Sequence Changes in a Nanobody Against a Uma2 Family Endonuclease

An exposed arginine, carried on a loop, stands at the centre of the site considered here, with a glutamine on a neighbouring loop close by. The target is a Uma2 family endonuclease from Armatimonas sp., and the binder is a nanobody, a single antibody domain that reaches its target mainly through three loops, the CDRs. All structures and binding effects described below were predicted by computation; none was measured.

Target sequence: MTRTLSGVKFETFLDLSLHNETGMRLAFDRGCLEIEMSPLPTHESPNRCIELMVDWIAEVRGFEVRSLGSTTFHREAPEQGAEPDSCFYIQSVSQLPVDLAEFDQQKHIPDLVVEVDITSPSIDKDSFYARIGVPEIWRYQKSSVTILVLEAGRYVSAGSRAISGMDAHILTRLLAQGQKQLRSHWREAVRVWARGEK

Starting nanobody sequence: QVQLQESGGGLVQAGDSLRLSCTTSGSTLSDYTMGWFRQAPGEEREFGASISWRGYTNYADSVKGRFTISRDNAKNTVYLQMNSLKAEDTAVYYCAATKSYGDRNAKFYDYWGQGTQVTVSS

The predicted pose of the binder on its target:
Amino acid sequence: MTRTLSGVKFETFLDLSLHNETGMRLAFDRGCLEIEMSPLPTHESPNRCIELMVDWIAEVRGFEVRSLGSTTFHREAPEQGAEPDSCFYIQSVSQLPVDLAEFDQQKHIPDLVVEVDITSPSIDKDSFYARIGVPEIWRYQKSSVTILVLEAGRYVSAGSRAISGMDAHILTRLLAQGQKQLRSHWREAVRVWARGEK
Amino acid sequence: QVQLQESGGGLVQAGDSLRLSCTTSGSTLSDYTMGWFRQAPGEEREFGASISWRGYTNYADSVKGRFTISRDNAKNTVYLQMNSLKAEDTAVYYCAATKSYGDRNAKFYDYWGQGTQVTVSS
């Protein structure tokens, strides 16, 4: 459910993003607009499961986190933009304004973005996220998660810098448990891992 | 490999200020979250302050408003400015480093210095 349009004006992308109430995910690169509409499963969205895990880990470890969902980030010269599936402010959470009307997408860069790739990619979101300085991406593809960390202007596979002790193998395993277990059992498994228990 | 060396500890009176330094070697400071922990005799090691590789700071409630952590990446040094010192601040202060967020929990820090004594007398 991905559609790509060419010859699109940047201001059209911005207007669509501002008024987007349909659950579409938008990306833009120099006249190319990508529109992705993920079919929402009835109950087990990978993105929702990732948000729950982050919240539970934060609770157990006693750190603050804010999710601003699919916030649009964009830049000019060249004109690019993207809406991640989720964005998280963890170590930077204290820099968010109390009044989100003062939120500035150019200044307030998330510590972590989540991308759930359902269809073939048409725009290189990684180059855009690297441009704006997003330190970490979690990419879900075909039932597994890759963790990408920004190093010297490029993303490399690595252990998470956003969540101590997390790596792609652990994250994939915990996410798979959430798809197979009662919610309360899964929550406890995540919390046990977060405490550092074996 | 990261090696950490604390300095600047000593004996001071309540109300005084003191600045601790932690110099890193073997890697660049900009790659790490740096933390200061402290341990009083007979007590567990306690979180004091941290500064992330992105420059964001975090403080324990007991030191918030009195202590300031900062970093100078060009000198591979992190500082802890301690103002309005109290007798209960008496402890060995440890510098620590990790490549992750650097949770308040000491177990998530990979590298540690040897410690520097701070003694605050009344």

Residues were numbered sequentially along each chain, not by an antibody scheme. The arginine is the target's Arg161 and the glutamine its Gln91. In the starting model, the binder's Asp31 (CDR1) and Lys99 (CDR3) made hydrogen bonds to Arg161 through their backbones, and Trp53 (CDR2) lay against both target residues. Each step below was compared with the running best, which at first was the starting design.

The first step combined three mutations: Tyr56 to His in CDR2, and Tyr101 to Leu and Lys107 to Arg in CDR3. Tyr56 had rested on the target's Gln91, Ser92 and Gln95. Tyr101 had covered the target's Phe63, Ile90 and Gln91 and shared a backbone-to-backbone hydrogen bond with Arg161, while the Lys107 side chain had bonded to the backbone of the target's Arg195. Relative to the running best, the predicted affinity was much lower. No reliable placement emerged for the new side chains; histidine's smaller ring may have covered the target less well than tyrosine's.

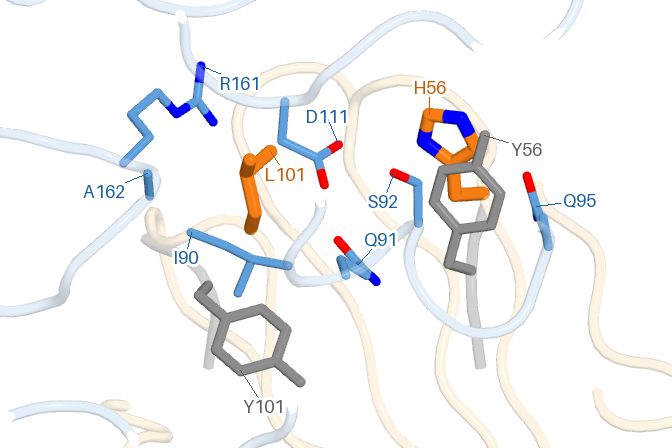
Tyr56 to His and Tyr101 to Leu near the target's Gln91, Gln95 and Arg161, with old side chains in gray, new ones in orange and target residues in blue. In every panel, a dashed line is a polar contact in that particular model; the description keeps to bonds found in a majority of the models.

The second step kept Tyr56 to His and Tyr101 to Leu but left Lys107 in place, so the same tyrosine contacts were at stake. This variant was predicted to be far less able to bind the target, and the running best stood. The model again gave no dependable contacts, and the arginine at 107 could not be the sole cause of the earlier loss.

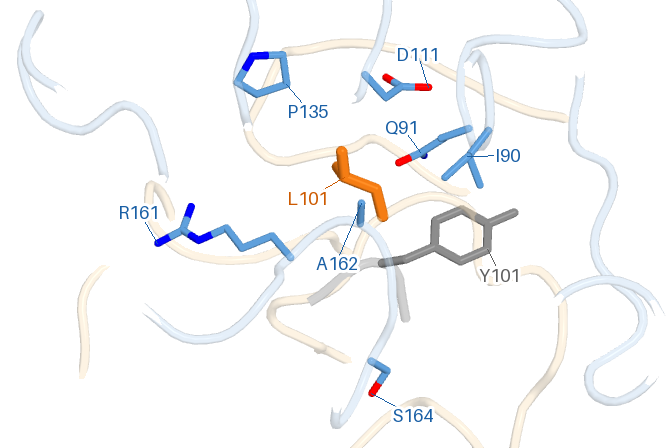
Tyr101 to Leu beside the target's Ile90, Gln91 and Arg161.

The third step paired Tyr56 to His with Lys107 to Arg, leaving Tyr101 intact. It again altered the binder's contacts with Gln91, Ser92 and Gln95 and its bond to the Arg195 backbone. With both mutations in the sequence, affinity was expected to be much lower. The new contacts could not be read with confidence, but His56 was common to all the variants so far, which made it a likely contributor.

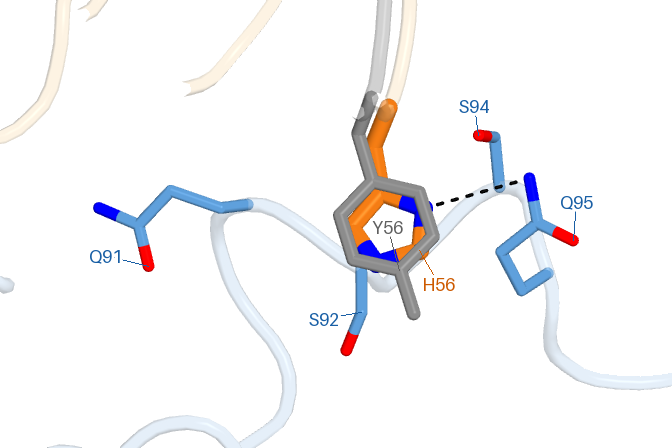
Tyr56 to His beside the target's Gln91, Ser92, Ser94 and Gln95.

The fourth step changed two CDR2 neighbours, Trp53 to His and Arg54 to Ala. Trp53 had packed against the target's Gln91 and Arg161. Arg54 had formed a salt bridge with the target's Asp111, bonded to the backbone of Ile109 and leaned on Pro135. Relative to the running best, the pair made the binder a much poorer one by prediction. Neither replacement was placed reliably. Histidine offers less surface than tryptophan, a plausible part of the loss, though the two effects were not separated.

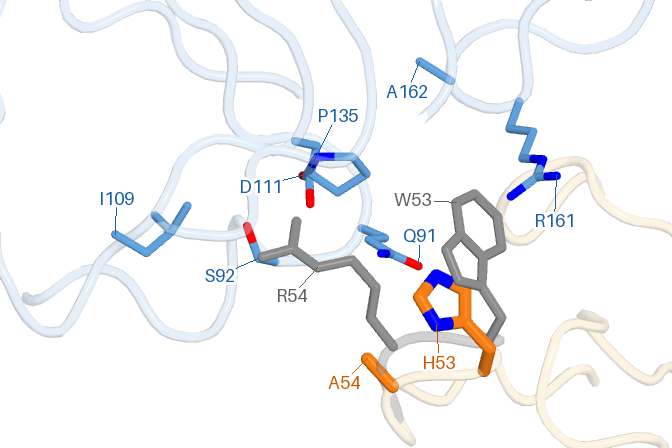
Trp53 to His and Arg54 to Ala near the target's Gln91, Asp111, Pro135 and Arg161.

The fifth step joined Trp53 to Glu with Ser100 to Asn in CDR3. Ser100 had packed against the target's Arg161 and Ser164 and hydrogen-bonded to Ser164; Trp53 had its contacts with Gln91 and Arg161. Relative to the running best, predicted affinity fell heavily. The modelled pose was too uncertain to show what replaced those contacts, but glutamate lacks the broad aromatic surface of tryptophan.

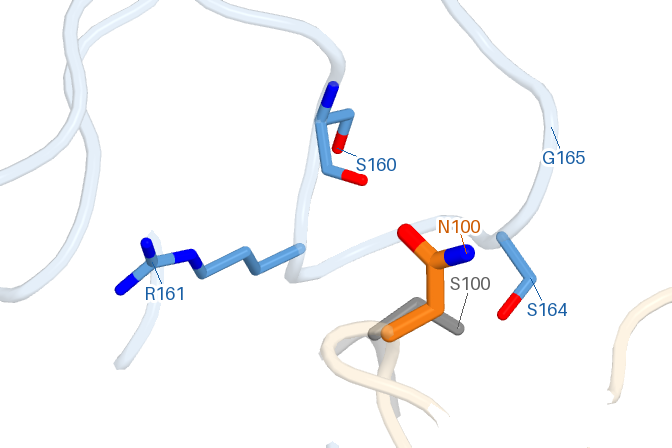
Ser100 to Asn beside the target's Ser160, Arg161, Ser164 and Gly165.

The sixth step brought together Asp31 to Glu, Tyr56 to Gln and Tyr101 to Lys. Asp31 had bonded to Arg161 through its backbone, and the two tyrosines had supplied the aromatic contacts already described. The triple variant was thought to leave the binder far less able to bind the target. Its contacts were not resolved; the loss of an aromatic ring at 56 may have mattered, as glutamine has none.

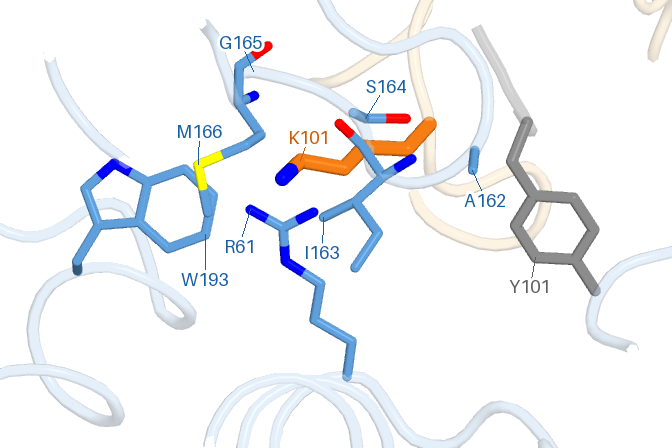
Tyr101 to Lys, with the variant laid onto the earlier design's pose, near the target's Arg61, Ser164 and Trp193.

The seventh step changed Tyr32 to Trp in CDR1 and Phe108 to Met in CDR3. Tyr32 had only grazed the target's Arg161, whereas Phe108 had packed against the target's Arg61 and Ser164. With these mutations in place, affinity was predicted to be much lower. No trustworthy new contacts were seen. Methionine is greasy but not aromatic, so it may have been a weaker partner for Arg61.

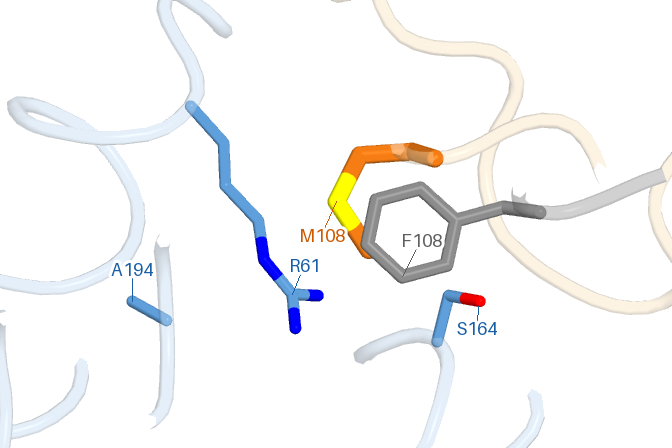
Phe108 to Met beside the target's Arg61, Ser164 and Ala194.

The eighth step combined Tyr32 to Arg, Tyr101 to His and Phe108 to Leu. These positions had, respectively, touched Arg161 lightly, covered Phe63, Ile90 and Gln91, and packed on Arg61 and Ser164, all in the target. Relative to the running best, the combination was a far poorer binder in the model's estimate. The pose was again unsettled; an added positive charge at 32, near the target's own Arg161, was one likely source of repulsion.

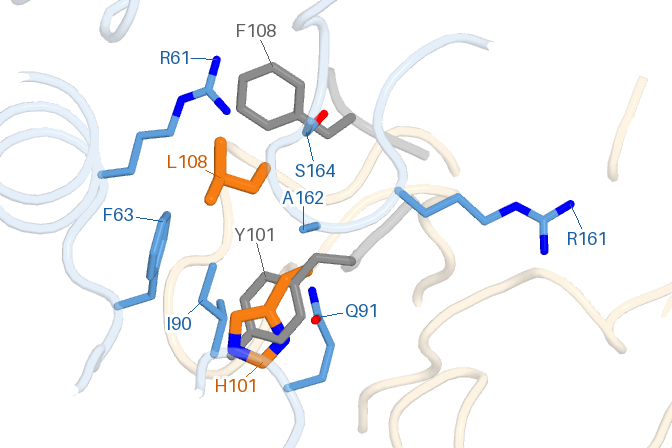
Tyr101 to His and Phe108 to Leu near the target's Arg61, Phe63, Gln91 and Arg161.

The ninth step changed Ser100 to Gly and Lys107 to Trp. The serine had bonded to the target's Ser164, and the lysine to the backbone of Arg195. Relative to the running best, affinity was computed to be much lower. The new arrangement could not be defined, but glycine has no side chain with which to keep the bond to Ser164.

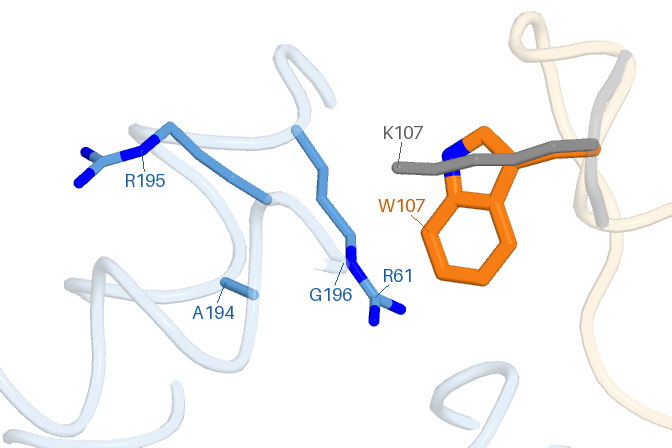
Lys107 to Trp, with the variant laid onto the earlier design's pose, beside the target's Arg61, Ala194, Arg195 and Gly196.

The tenth step joined Thr33 to Ser in CDR1 with Tyr101 to Leu and Ala106 to Gly in CDR3. Thr33 and Ala106 had made no steady contact with the target; Tyr101 had touched Phe63, Ile90 and Gln91 and held Arg161 by its backbone. This variant was predicted to be better able to bind the target, and all three mutations were carried forward. Leu101 still packed on Gln91 and kept the backbone bond to Arg161, probably because that bond does not depend on the side chain. The contacts did not explain the gain, nor could it be assigned to one mutation.

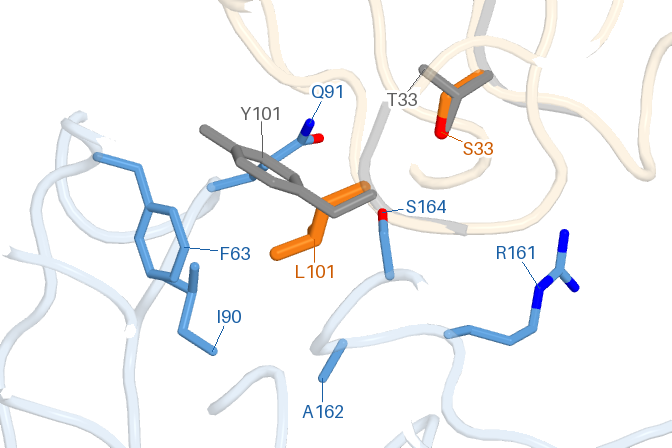
Thr33 to Ser and Tyr101 to Leu near the target's Phe63, Ile90, Gln91 and Arg161.

The eleventh step added Ser52 to Thr in CDR2 and Lys107 to Arg. Ser52 had hydrogen-bonded to and packed on the target's Gln91, while Lys107, in the new running best, only brushed Gly196. With both in the sequence, affinity was predicted to be higher, and both were retained. Thr52 preserved the contacts with Gln91. Arg107 bonded to the backbones of the target's Ala194 and Arg195 and packed on Gly196, despite lying near the like-charged Arg61. Arginine's larger hydrogen-bonding group may have helped, although the pair was not separated.

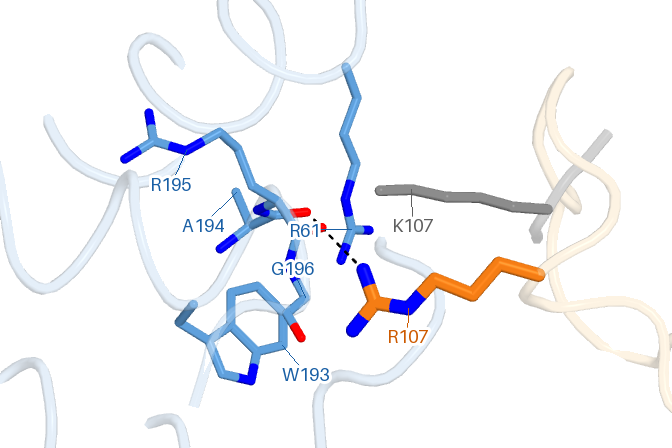
Lys107 to Arg beside the target's Arg61, Ala194, Arg195 and Gly196.

The twelfth step combined Arg54 to Glu with Lys99 to Arg. Arg54 had packed on the target's Gln91 and Pro135 and paired with Asp111; Lys99 had bonded to Arg161 through its backbone. Relative to the running best, the double mutant was a poorer binder by prediction, and it was set aside. Glu54 bonded to Gln91 but sat near Asp111, where two negative charges would repel, a probable cause. Arg99 kept its backbone bond and gained a salt bridge with the target's Glu151, yet also lay close to the like-charged Arg161.

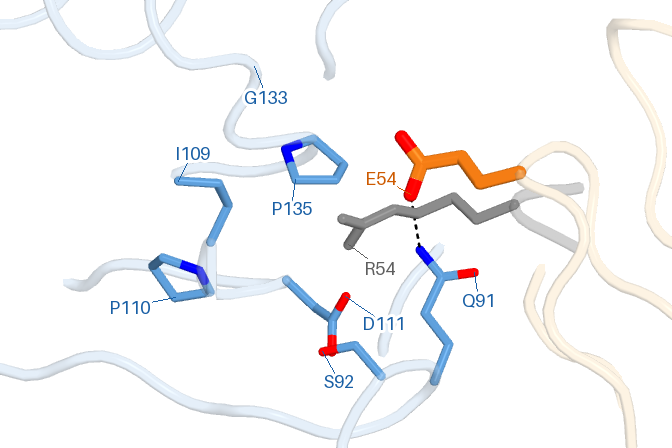
Arg54 to Glu near the target's Gln91, Asp111 and Pro135.

The thirteenth step changed Arg54 to Gly and Asn105 to Lys, the latter in CDR3. Arg54 had the same packing and salt bridge as before, and Asn105 had no steady contact. Relative to the running best, predicted affinity was higher, and both mutations were kept. Gly54 made a backbone hydrogen bond to the target's Gln95, while Lys105 came only marginally near Arg195. Around them, Ser33 and Trp53 gained hydrogen bonds to Gln91, and Thr52 now bonded to that residue's backbone instead of its side chain. Asp31 lost its bond to Arg161, and Trp53 its packing there. Glycine's small size may have let CDR2 settle differently, but the mutations were not tried apart.

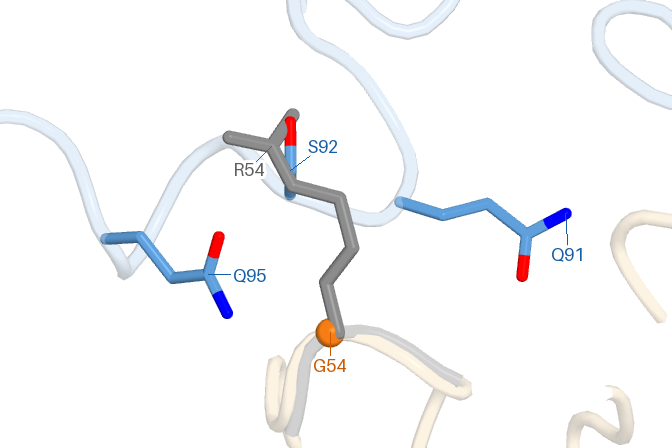
Arg54 to Gly, with the old binder laid onto the new pose, beside the target's Gln91, Ser92 and Gln95.

The fourteenth step paired Tyr56 to Trp with Phe108 to Val. In the updated pose, Tyr56 packed on the target's Glu64, Val93 and Ser94 and made a backbone bond to Ser94; Phe108 packed on Arg61, Ser164 and Gly165. The variant was thought to leave the binder far less able to bind the target. Its contacts remained unclear, though valine is smaller than phenylalanine and has no ring to set against Arg61.

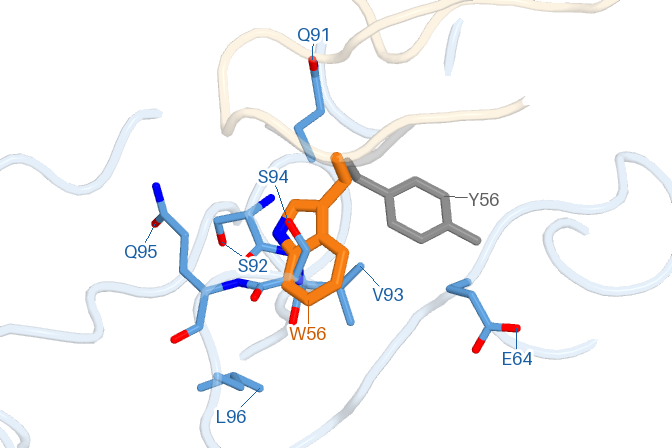
Tyr56 to Trp, with the variant laid onto the earlier design's pose, near the target's Glu64, Val93 and Ser94.

The fifteenth step combined Ser33 to Ile, Thr52 to Asp and Phe108 to Met. Ser33 and Thr52 had both bonded to the target's Gln91, the latter through its backbone, and Phe108 had kept its packing. With these changes, affinity was expected to be much lower. No dependable pose was obtained; isoleucine's side chain cannot hydrogen-bond to Gln91 as serine's had, which may account for part of the loss.

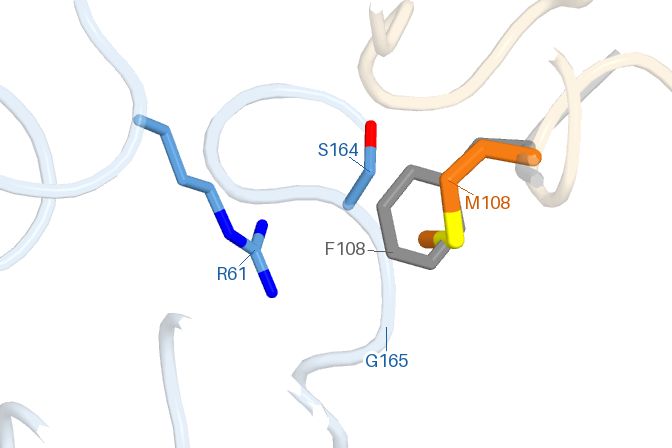
Phe108 to Met, with the variant laid onto the earlier design's pose, beside the target's Arg61, Ser164 and Gly165.

The sixteenth step changed Tyr56 to His, Ser100 to Trp and Leu101 to Tyr. Tyr56 had its contacts with Glu64, Val93 and Ser94. Ser100 had bonded to Gln91 through its backbone and to Ser164, and had packed on Arg161. Leu101 had packed on Phe63 and Gln91, with backbone bonds to Arg161 and Ser164. Relative to the running best, the triple mutant was predicted to be a much poorer binder. The model left its contacts undefined; tryptophan is far bulkier than serine and may not have fitted at 100.

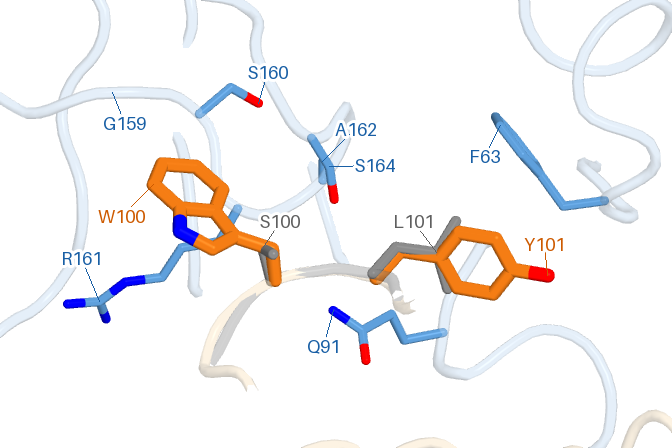
Ser100 to Trp and Leu101 to Tyr, with the variant laid onto the earlier design's pose, near the target's Phe63, Gln91, Arg161 and Ser164.

The overall best was therefore the design from the thirteenth step, carrying Ser33, Thr52, Gly54, Leu101, Lys105, Gly106 and Arg107. Its predicted affinity was much higher than that of the starting design, with moderate confidence in the modelled interface.

Final nanobody sequence: QVQLQESGGGLVQAGDSLRLSCTTSGSTLSDYSMGWFRQAPGEEREFGASITWGGYTNYADSVKGRFTISRDNAKNTVYLQMNSLKAEDTAVYYCAATKSLGDRKGRFYDYWGQGTQVTVSS

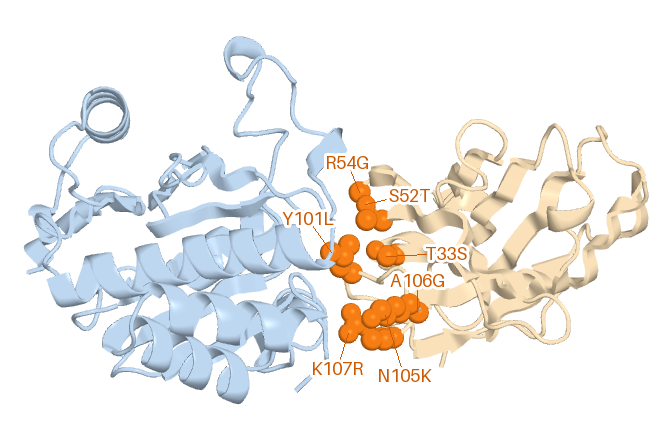
The whole final complex, with the target in pale blue, the binder in pale orange and the side chains that differ from the start shown as orange spheres.

Taken together, the predictions favored a binder that surrounds the target's Gln91 with small hydroxyl side chains at 33 and 52 and a tryptophan at 53. They favored tyrosine at 56, where histidine, glutamine and tryptophan all appeared only in losing combinations; histidine was the most suspect, since its early partners, Leu101 and Arg107, were later accepted. Serine at 100 and phenylalanine at 108 also looked worth keeping, because every substitution there accompanied a large predicted loss, though never alone. Position 101 accepted leucine, provided its backbone still met Arg161, and 107 favored a long, positively charged side chain able to reach the backbone near Arg195. At 54, glycine served better than arginine in the company of Lys105, so the salt bridge to Asp111 seemed dispensable. The features to avoid were a negative charge facing Asp111, probably extra positive charge beside Arg161, and the loss of aromatic surface at 53, 56 or 108. Because most mutations were made together, these remain expectations about each position, not isolated effects.